Side-chain substitutions in a minibinder against a retrotransposon gag family protein

The surface that the binder covers on its target, a retrotransposon gag family protein, is mostly helical and combines aromatic and aliphatic side chains with charged ones. All structures here are computer models, and every effect on binding is predicted from them, not measured.

Target sequence: MEEWIRTFDKLLNAVNCPADQRVSSAVYYLTKAADNWWSTAGPDLLQNPDFGWEEFKEELRGQFYTERIKGIKCEEFLRLKQKGATVQDYYDQYVELMRFAQDIVPDEASKARRFVRGLDWNVRGAIAPFMCTTLKEAYDRAS

Starting binder, 80 residues: SNEEKIKEMLWKLIIAVQALIFIYEMEKDRGPDVDKIREDIDTNRKELKDLKKQVPEDDKTKRDVIDELLKMLDKLEKEL

This is the structural model for those sequences.
């Protein structure tokens, strides 16, 4: 990420891009391509008359870091199993990580199904017949 | 002037290429739209090559920037 920002600055400086036009041009291209995260925050930031190129670069750093952390946490969620932990410890980790994987567990039923599949097989066998439809129900029965 | 138009076209292409790389980095772990990214690579490569023909041969700075952007697109394409 730091190298990407450095390259951006280097190239724009080499062609003498005016500092007062860098933000508006970059917002145009990023808004077209990155509607999910920038289009929500961008309008509020642009209302600040002190929001310039340095502030814009800091915002991009923050977004890139945030997306990297989400990816790491999503991978942890995909690997999460009980593996001998207490049901409560497993549940606490599951709740913590599942917010980074909303596309994998978009509703309570999917949250419950994946939670049950991650239980140790003796616990899973005991509660699978109940066909739990919420995460809370699955946790209560497993504990 | 013609030089001013070339400069403006080049800085817009810098931003376009950098935005494309940024989008790939944000999406690569969640399934990037490879077909769209490849189409945008091809478009930007064509525009960079056409612009390079308009840049005077003794303007090494602008020509080096164009060549670097083309290398950046080649690298992105290999990662797809």

Each variant is made from the best design so far, called the reference, and compared with it. Substitutions always refer to the binder.

The first variant combines Trp11Asp and Ala16Val in helix 1. The starting design has no reliable placement on the target, so neither original residue has assignable contacts. The pair underperforms in silico and is dropped. Its placement is also uncertain, leaving no structural explanation.

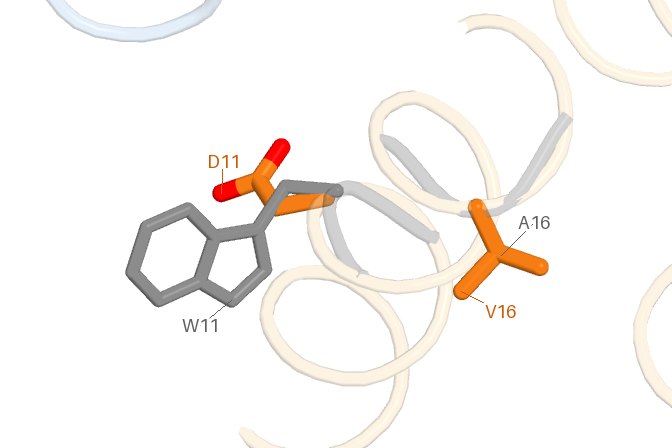
Trp11Asp and Ala16Val, with the old binder laid onto the new pose; close-ups show old side chains in gray, new ones in orange and target residues in blue, though none is near enough to draw here. The close-ups each come from a single predicted structure, whose polar contacts are dashed; the text follows the consensus of the predictions, so the two can differ.

Trp11Tyr puts a smaller aromatic ring at position 11, where the original contacts are unknown. The prediction is essentially unchanged, and tryptophan stays. The binder still cannot be positioned with confidence.

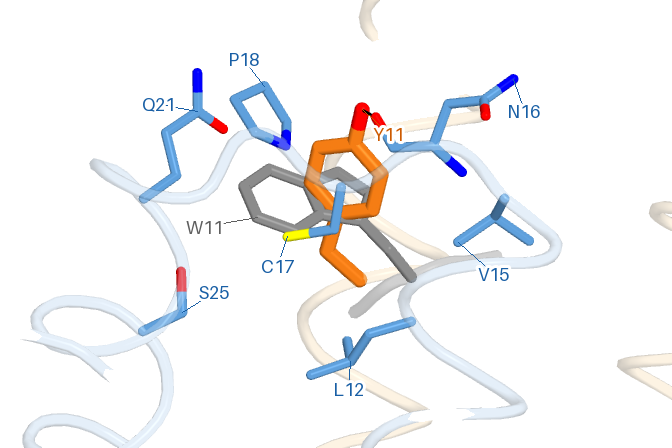
Trp11Tyr with target Leu12, Val15, Cys17, Pro18, Gln21 and Ser25.

Gln18Tyr replaces a helix 1 amide, likewise without defined partners, with a phenol ring. The computed effect is neutral, so glutamine is retained. The tyrosine rests against target Trp4, Thr7, Phe8 and Leu11, but these contacts bring no evident advantage.

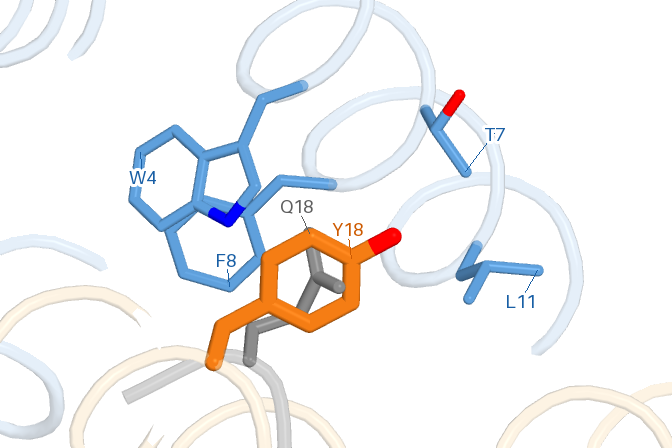
Gln18Tyr beside target Trp4, Thr7, Phe8 and Leu11.

Asn2Met makes the start of helix 1, where no contacts are established, more hydrophobic. Neither gain nor loss is predicted, and the substitution is left out. The binding geometry remains unresolved.

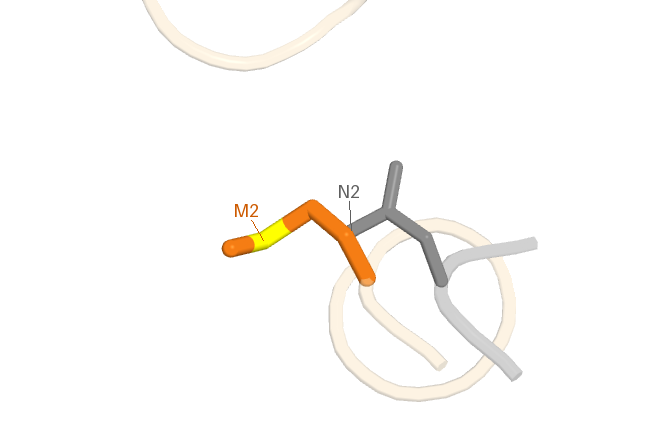
Asn2Met, with no target residue close enough to draw.

Glu25Ala removes a negative charge late in helix 1, again from a residue with unknown partners. The modelled interface improves, and this variant becomes the reference. The binder now has a defined position, although Ala25 only grazes target Phe64. Alanine's preference for helices may contribute, but so small a contact does not explain the gain.

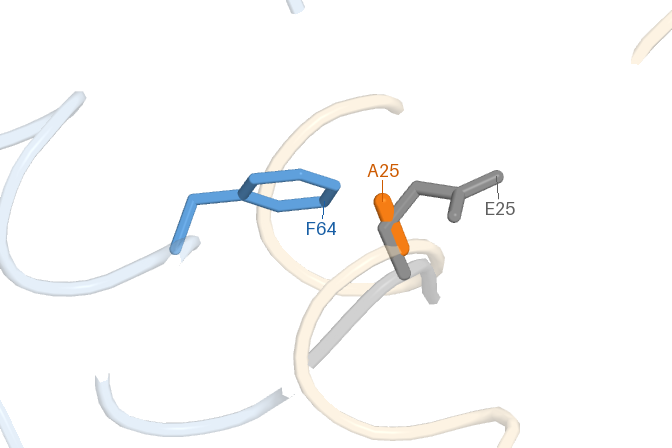
Glu25Ala next to target Phe64.

Ile15Tyr and Val65Ile are introduced together. Binder Ile15, in helix 1, lies against target Phe8, Leu12, Ser25, Ala26 and Tyr29, while binder Val65, in helix 3, meets target Leu11 and Val15. The result is a predicted loss, and neither is kept. The tyrosine retains the same partners, and the new isoleucine trades target Val15 for Ala14. Binder Trp11, Ala16 and Ala19 lose their respective contacts with target Ser25, Tyr29 and Leu30. Added bulk may hold helix 1 away, though neither substitution can be blamed alone.

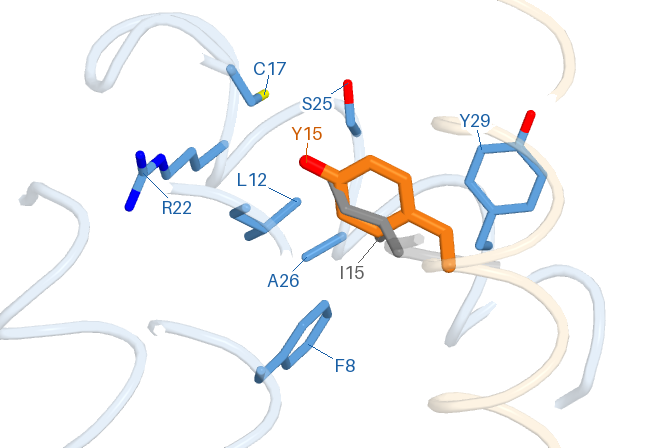
Ile15Tyr among target Phe8, Leu12, Ser25, Ala26 and Tyr29.

Lys7Arg and Ala19Phe both alter helix 1, where the lysine touches target Val15 and the alanine touches target Tyr29 and Leu30. This variant outperforms the reference in silico and replaces it. Arg7 keeps the lysine's contact and adds a hydrogen bond to the backbone of target Asn16. Phe19 extends the alanine's contacts to target Phe8, Ala26, Phe56 and Leu60, and binder Phe22 gains target Trp37 and Phe64, although a few contacts elsewhere lapse. The ring plausibly fills a hydrophobic hollow, but its contribution cannot be separated from the arginine's.

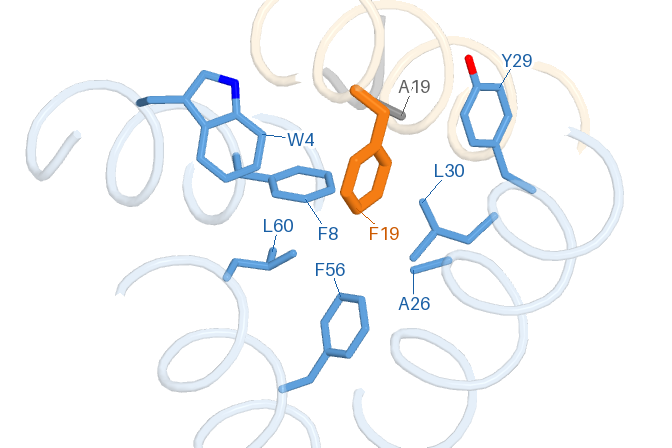
Ala19Phe among target Trp4, Phe8, Ala26, Tyr29, Leu30, Phe56 and Leu60.

Gln18Met substitutes a nonpolar chain of similar length. The glutamine lies against target Trp4 and Phe8, and it hydrogen-bonds to Trp4 both through its own backbone and from its side chain to the target backbone. The change is computed to be unfavorable and is discarded. Methionine preserves the packing and adds target Thr7, but the side-chain hydrogen bond disappears, a likely cause. The salt bridge from binder Glu68 to target Lys10 is also lost.

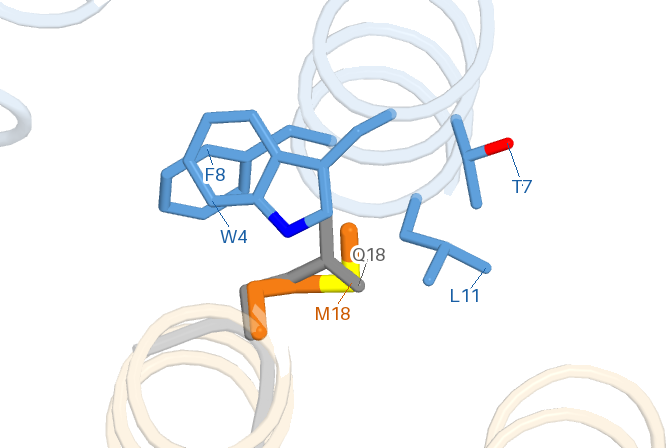
Gln18Met with target Trp4, Thr7, Phe8 and Leu11.

Ile23Phe is paired with Ala25Glu, which restores the starting residue. In helix 1, Ile23 has no persistent target contact, and Ala25 just brushes target Phe64. A gain is predicted, and both are carried forward. Phe23 reaches target Leu30 and Ala34, Glu25 settles against target Phe64, and binder Glu27 forms a salt bridge with target Lys32. Broader coverage may outweigh the few contacts lost nearby. Because removing Glu25 was favorable earlier, its return is not necessarily helpful in itself.

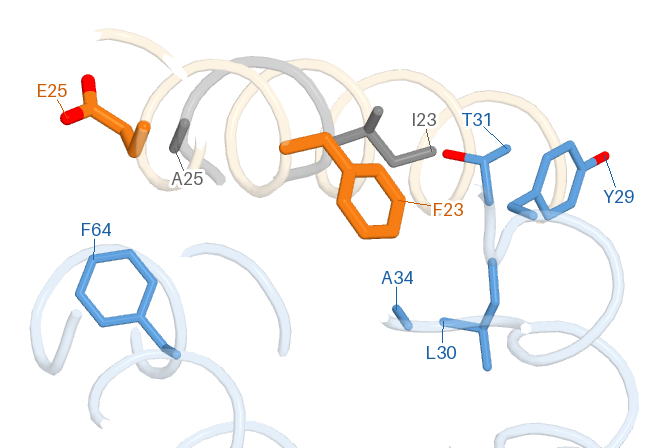
Ile23Phe and Ala25Glu with target Tyr29, Leu30, Thr31, Ala34 and Phe64.

Gln18Phe and Arg30Tyr place aromatic rings at the glutamine bonded to target Trp4 and at a loop arginine resting on target Gly71. The modelled interface deteriorates sharply, and the reference stands. Phe18 contacts target Ile5, Phe8 and Leu60 but makes no hydrogen bond to Trp4, while Tyr30 keeps Gly71 and bonds to the backbone of target Glu67. Binder Phe19 loses target Trp4 and Phe8. Competition between adjacent rings may compound the missing hydrogen bonds, although the loop substitution could also contribute.

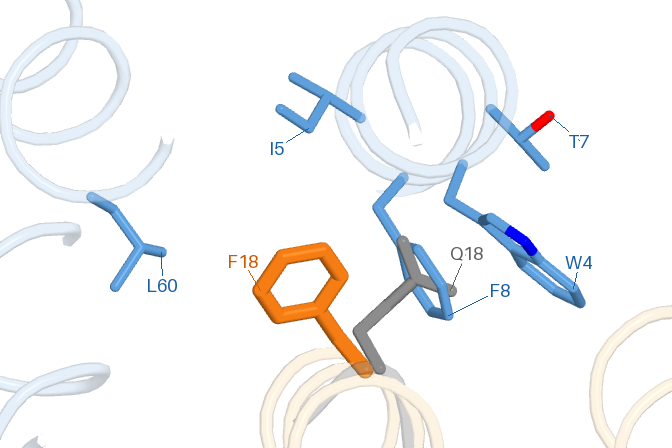
Gln18Phe among target Trp4, Ile5, Thr7, Phe8 and Leu60.

Arg7Val shortens the residue that covers target Val15 and bonds to the backbone of target Asn16. It underperforms in silico, so arginine stays. Valine scarcely reaches Val15 and has no side-chain hydrogen-bond donor, suggesting that this position benefits from length and a polar tip.

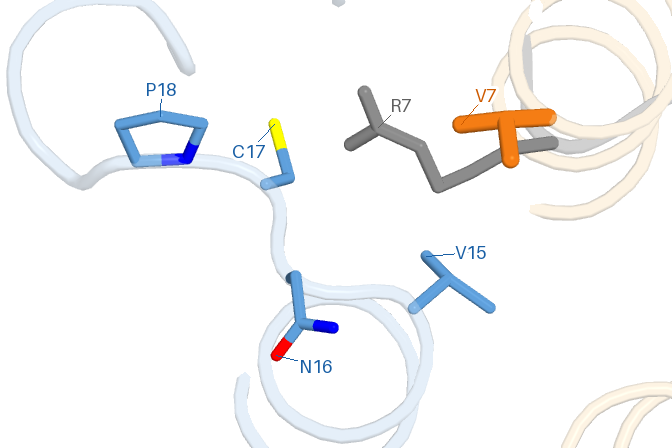
Arg7Val near target Val15, Asn16, Cys17 and Pro18.

Gln18Met recurs in the current reference, where the glutamine still meets target Trp4 and Phe8. The outcome is again a predicted loss, and it is not adopted. Methionine touches target Trp4, Phe8 and Trp53 without hydrogen-bonding to Trp4, and binder Met72 loses target Leu11. Extra nonpolar contact appears to be a poor replacement for the amide.

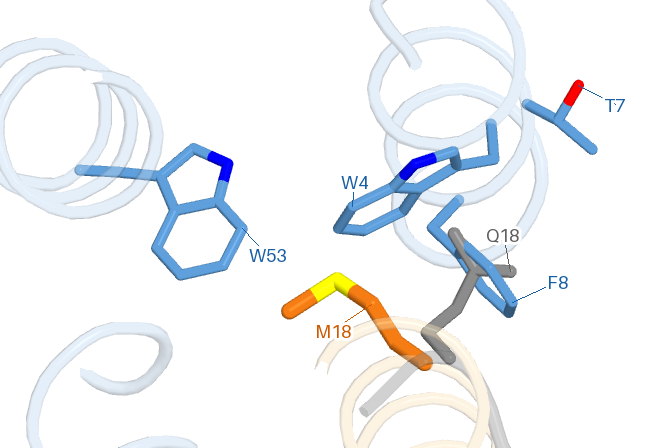
Gln18Met with target Trp4, Thr7, Phe8 and Trp53.

Arg30Lys conserves the positive charge of the loop residue lying on target Gly71. The modelled interface is about as good as before, and the reference is unchanged. Lysine exchanges that contact for a salt bridge with target Glu67, apparently an even trade.

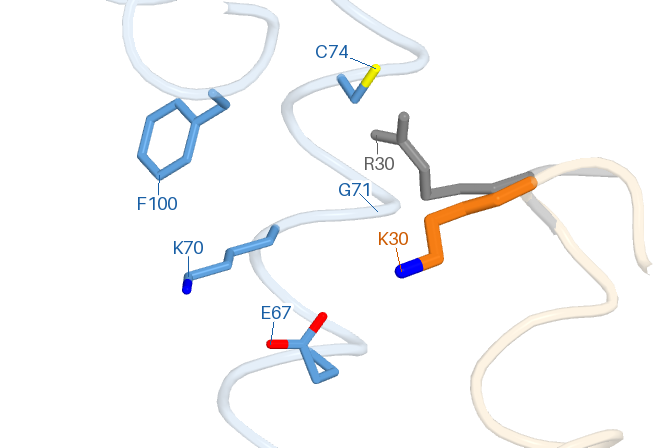
Arg30Lys near target Glu67, Lys70, Gly71, Cys74 and Phe100.

Glu27Arg reverses the charge of the helix 1 residue paired with target Lys32. It is computed to be favorable and enters the reference. Arg27 pairs with target Asp35 instead. Binder Trp11 gains a hydrogen bond to target Ser25, and binder Phe19 and Ile21 regain target Phe56 and Trp4, respectively, while some other packing is lost. The new charge pairing may seat the helix better along its length.

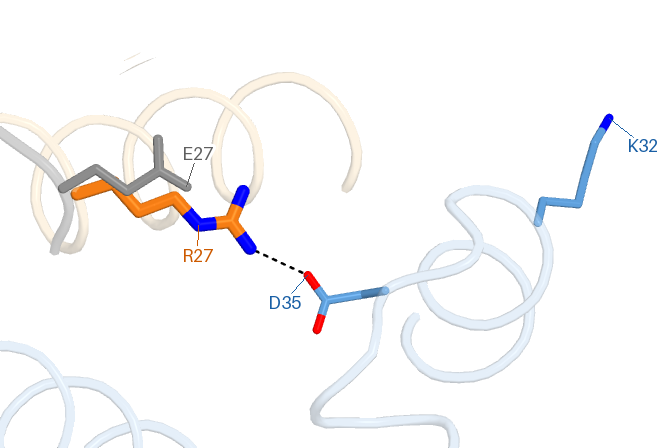
Glu27Arg with target Lys32 and Asp35.

Ile14Val and Gln18Ala trim side chains on successive turns of helix 1. The isoleucine contacts target Phe8, Leu11, Leu12 and Val15, and the glutamine bonds to target Trp4. The modelled interface deteriorates, and both are set aside. Val14 no longer reaches target Val15. Ala18 keeps the backbone hydrogen bond but lacks the side-chain one, and binder Ile15 and Phe19 lose target Phe8. Looser packing, the missing amide or both could be responsible.

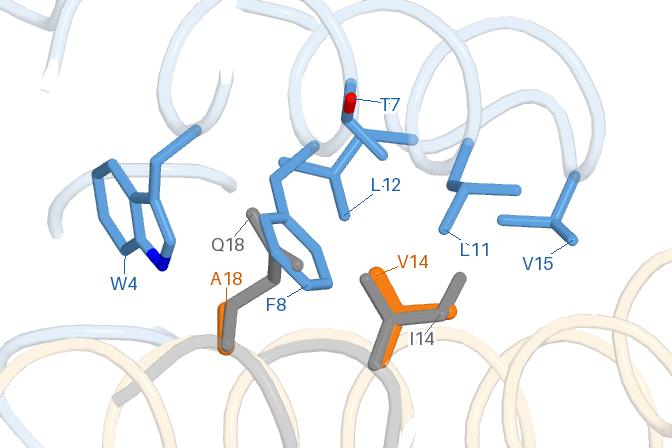
Ile14Val and Gln18Ala with target Trp4, Thr7, Phe8, Leu11, Leu12 and Val15.

Phe22Arg puts a charged side chain in place of a helix 1 ring that touches target Met1, Trp4, Leu60 and Phe64. The predicted loss is large, and phenylalanine is retained. The binder can no longer be placed reliably, probably because this nonpolar patch loses its aromatic partner and offers little to compensate a buried charge.

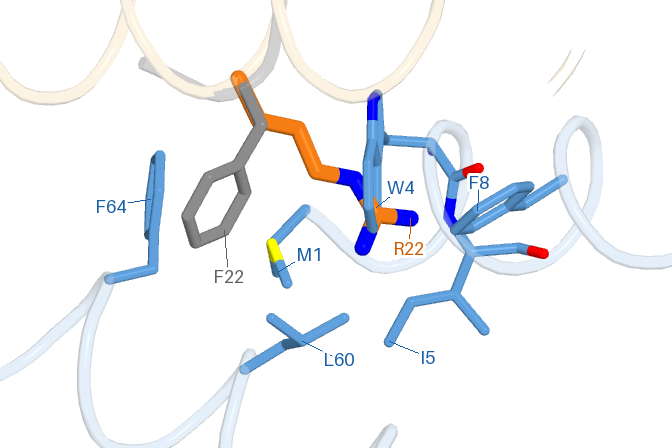
Phe22Arg, laid onto the earlier design's pose, with target Met1, Trp4, Ile5, Phe8, Leu60 and Phe64.

The best design overall carries Lys7Arg, Ala19Phe, Ile23Phe and Glu27Arg, with position 25 back at glutamate. It far outperforms the starting design in silico, and its interface is modelled with confidence.

Final binder: SNEEKIREMLWKLIIAVQFLIFFYEMRKDRGPDVDKIREDIDTNRKELKDLKKQVPEDDKTKRDVIDELLKMLDKLEKEL

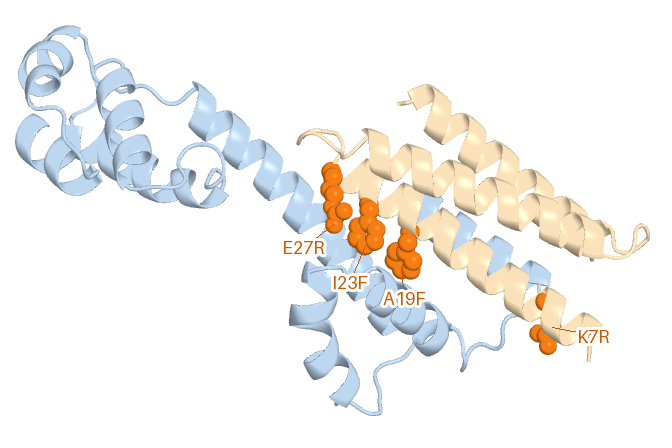
The whole final complex, with the target in pale blue, the binder in pale orange and side chains that differ from the start as orange spheres.

Against this target, the predictions favor a binder whose first helix presents a long hydrophobic face. Binder Ile14 and Ile15 supply aliphatic packing around target Phe8, while binder Phe19, Phe22 and Phe23 cover the patch that includes target Trp4, Leu30, Phe56, Leu60 and Phe64. Of these rings, only Phe22 is tested alone. Helix 3 adds contacts through binder Thr61, Val65, Glu68 and Met72.

The favored polar residues have specific partners: glutamine at binder position 18 for the backbone of target Trp4, arginine at 7 for the backbone of target Asn16, and arginine at 27 for target Asp35. Binder position 30 accepts arginine or lysine. The predictions argue against a charged residue such as arginine at 22, a short one such as valine at 7, and nonpolar replacements at 18. Less certainly, because the evidence comes from paired substitutions, they also disfavor enlarging positions 15 and 65 or shortening position 14.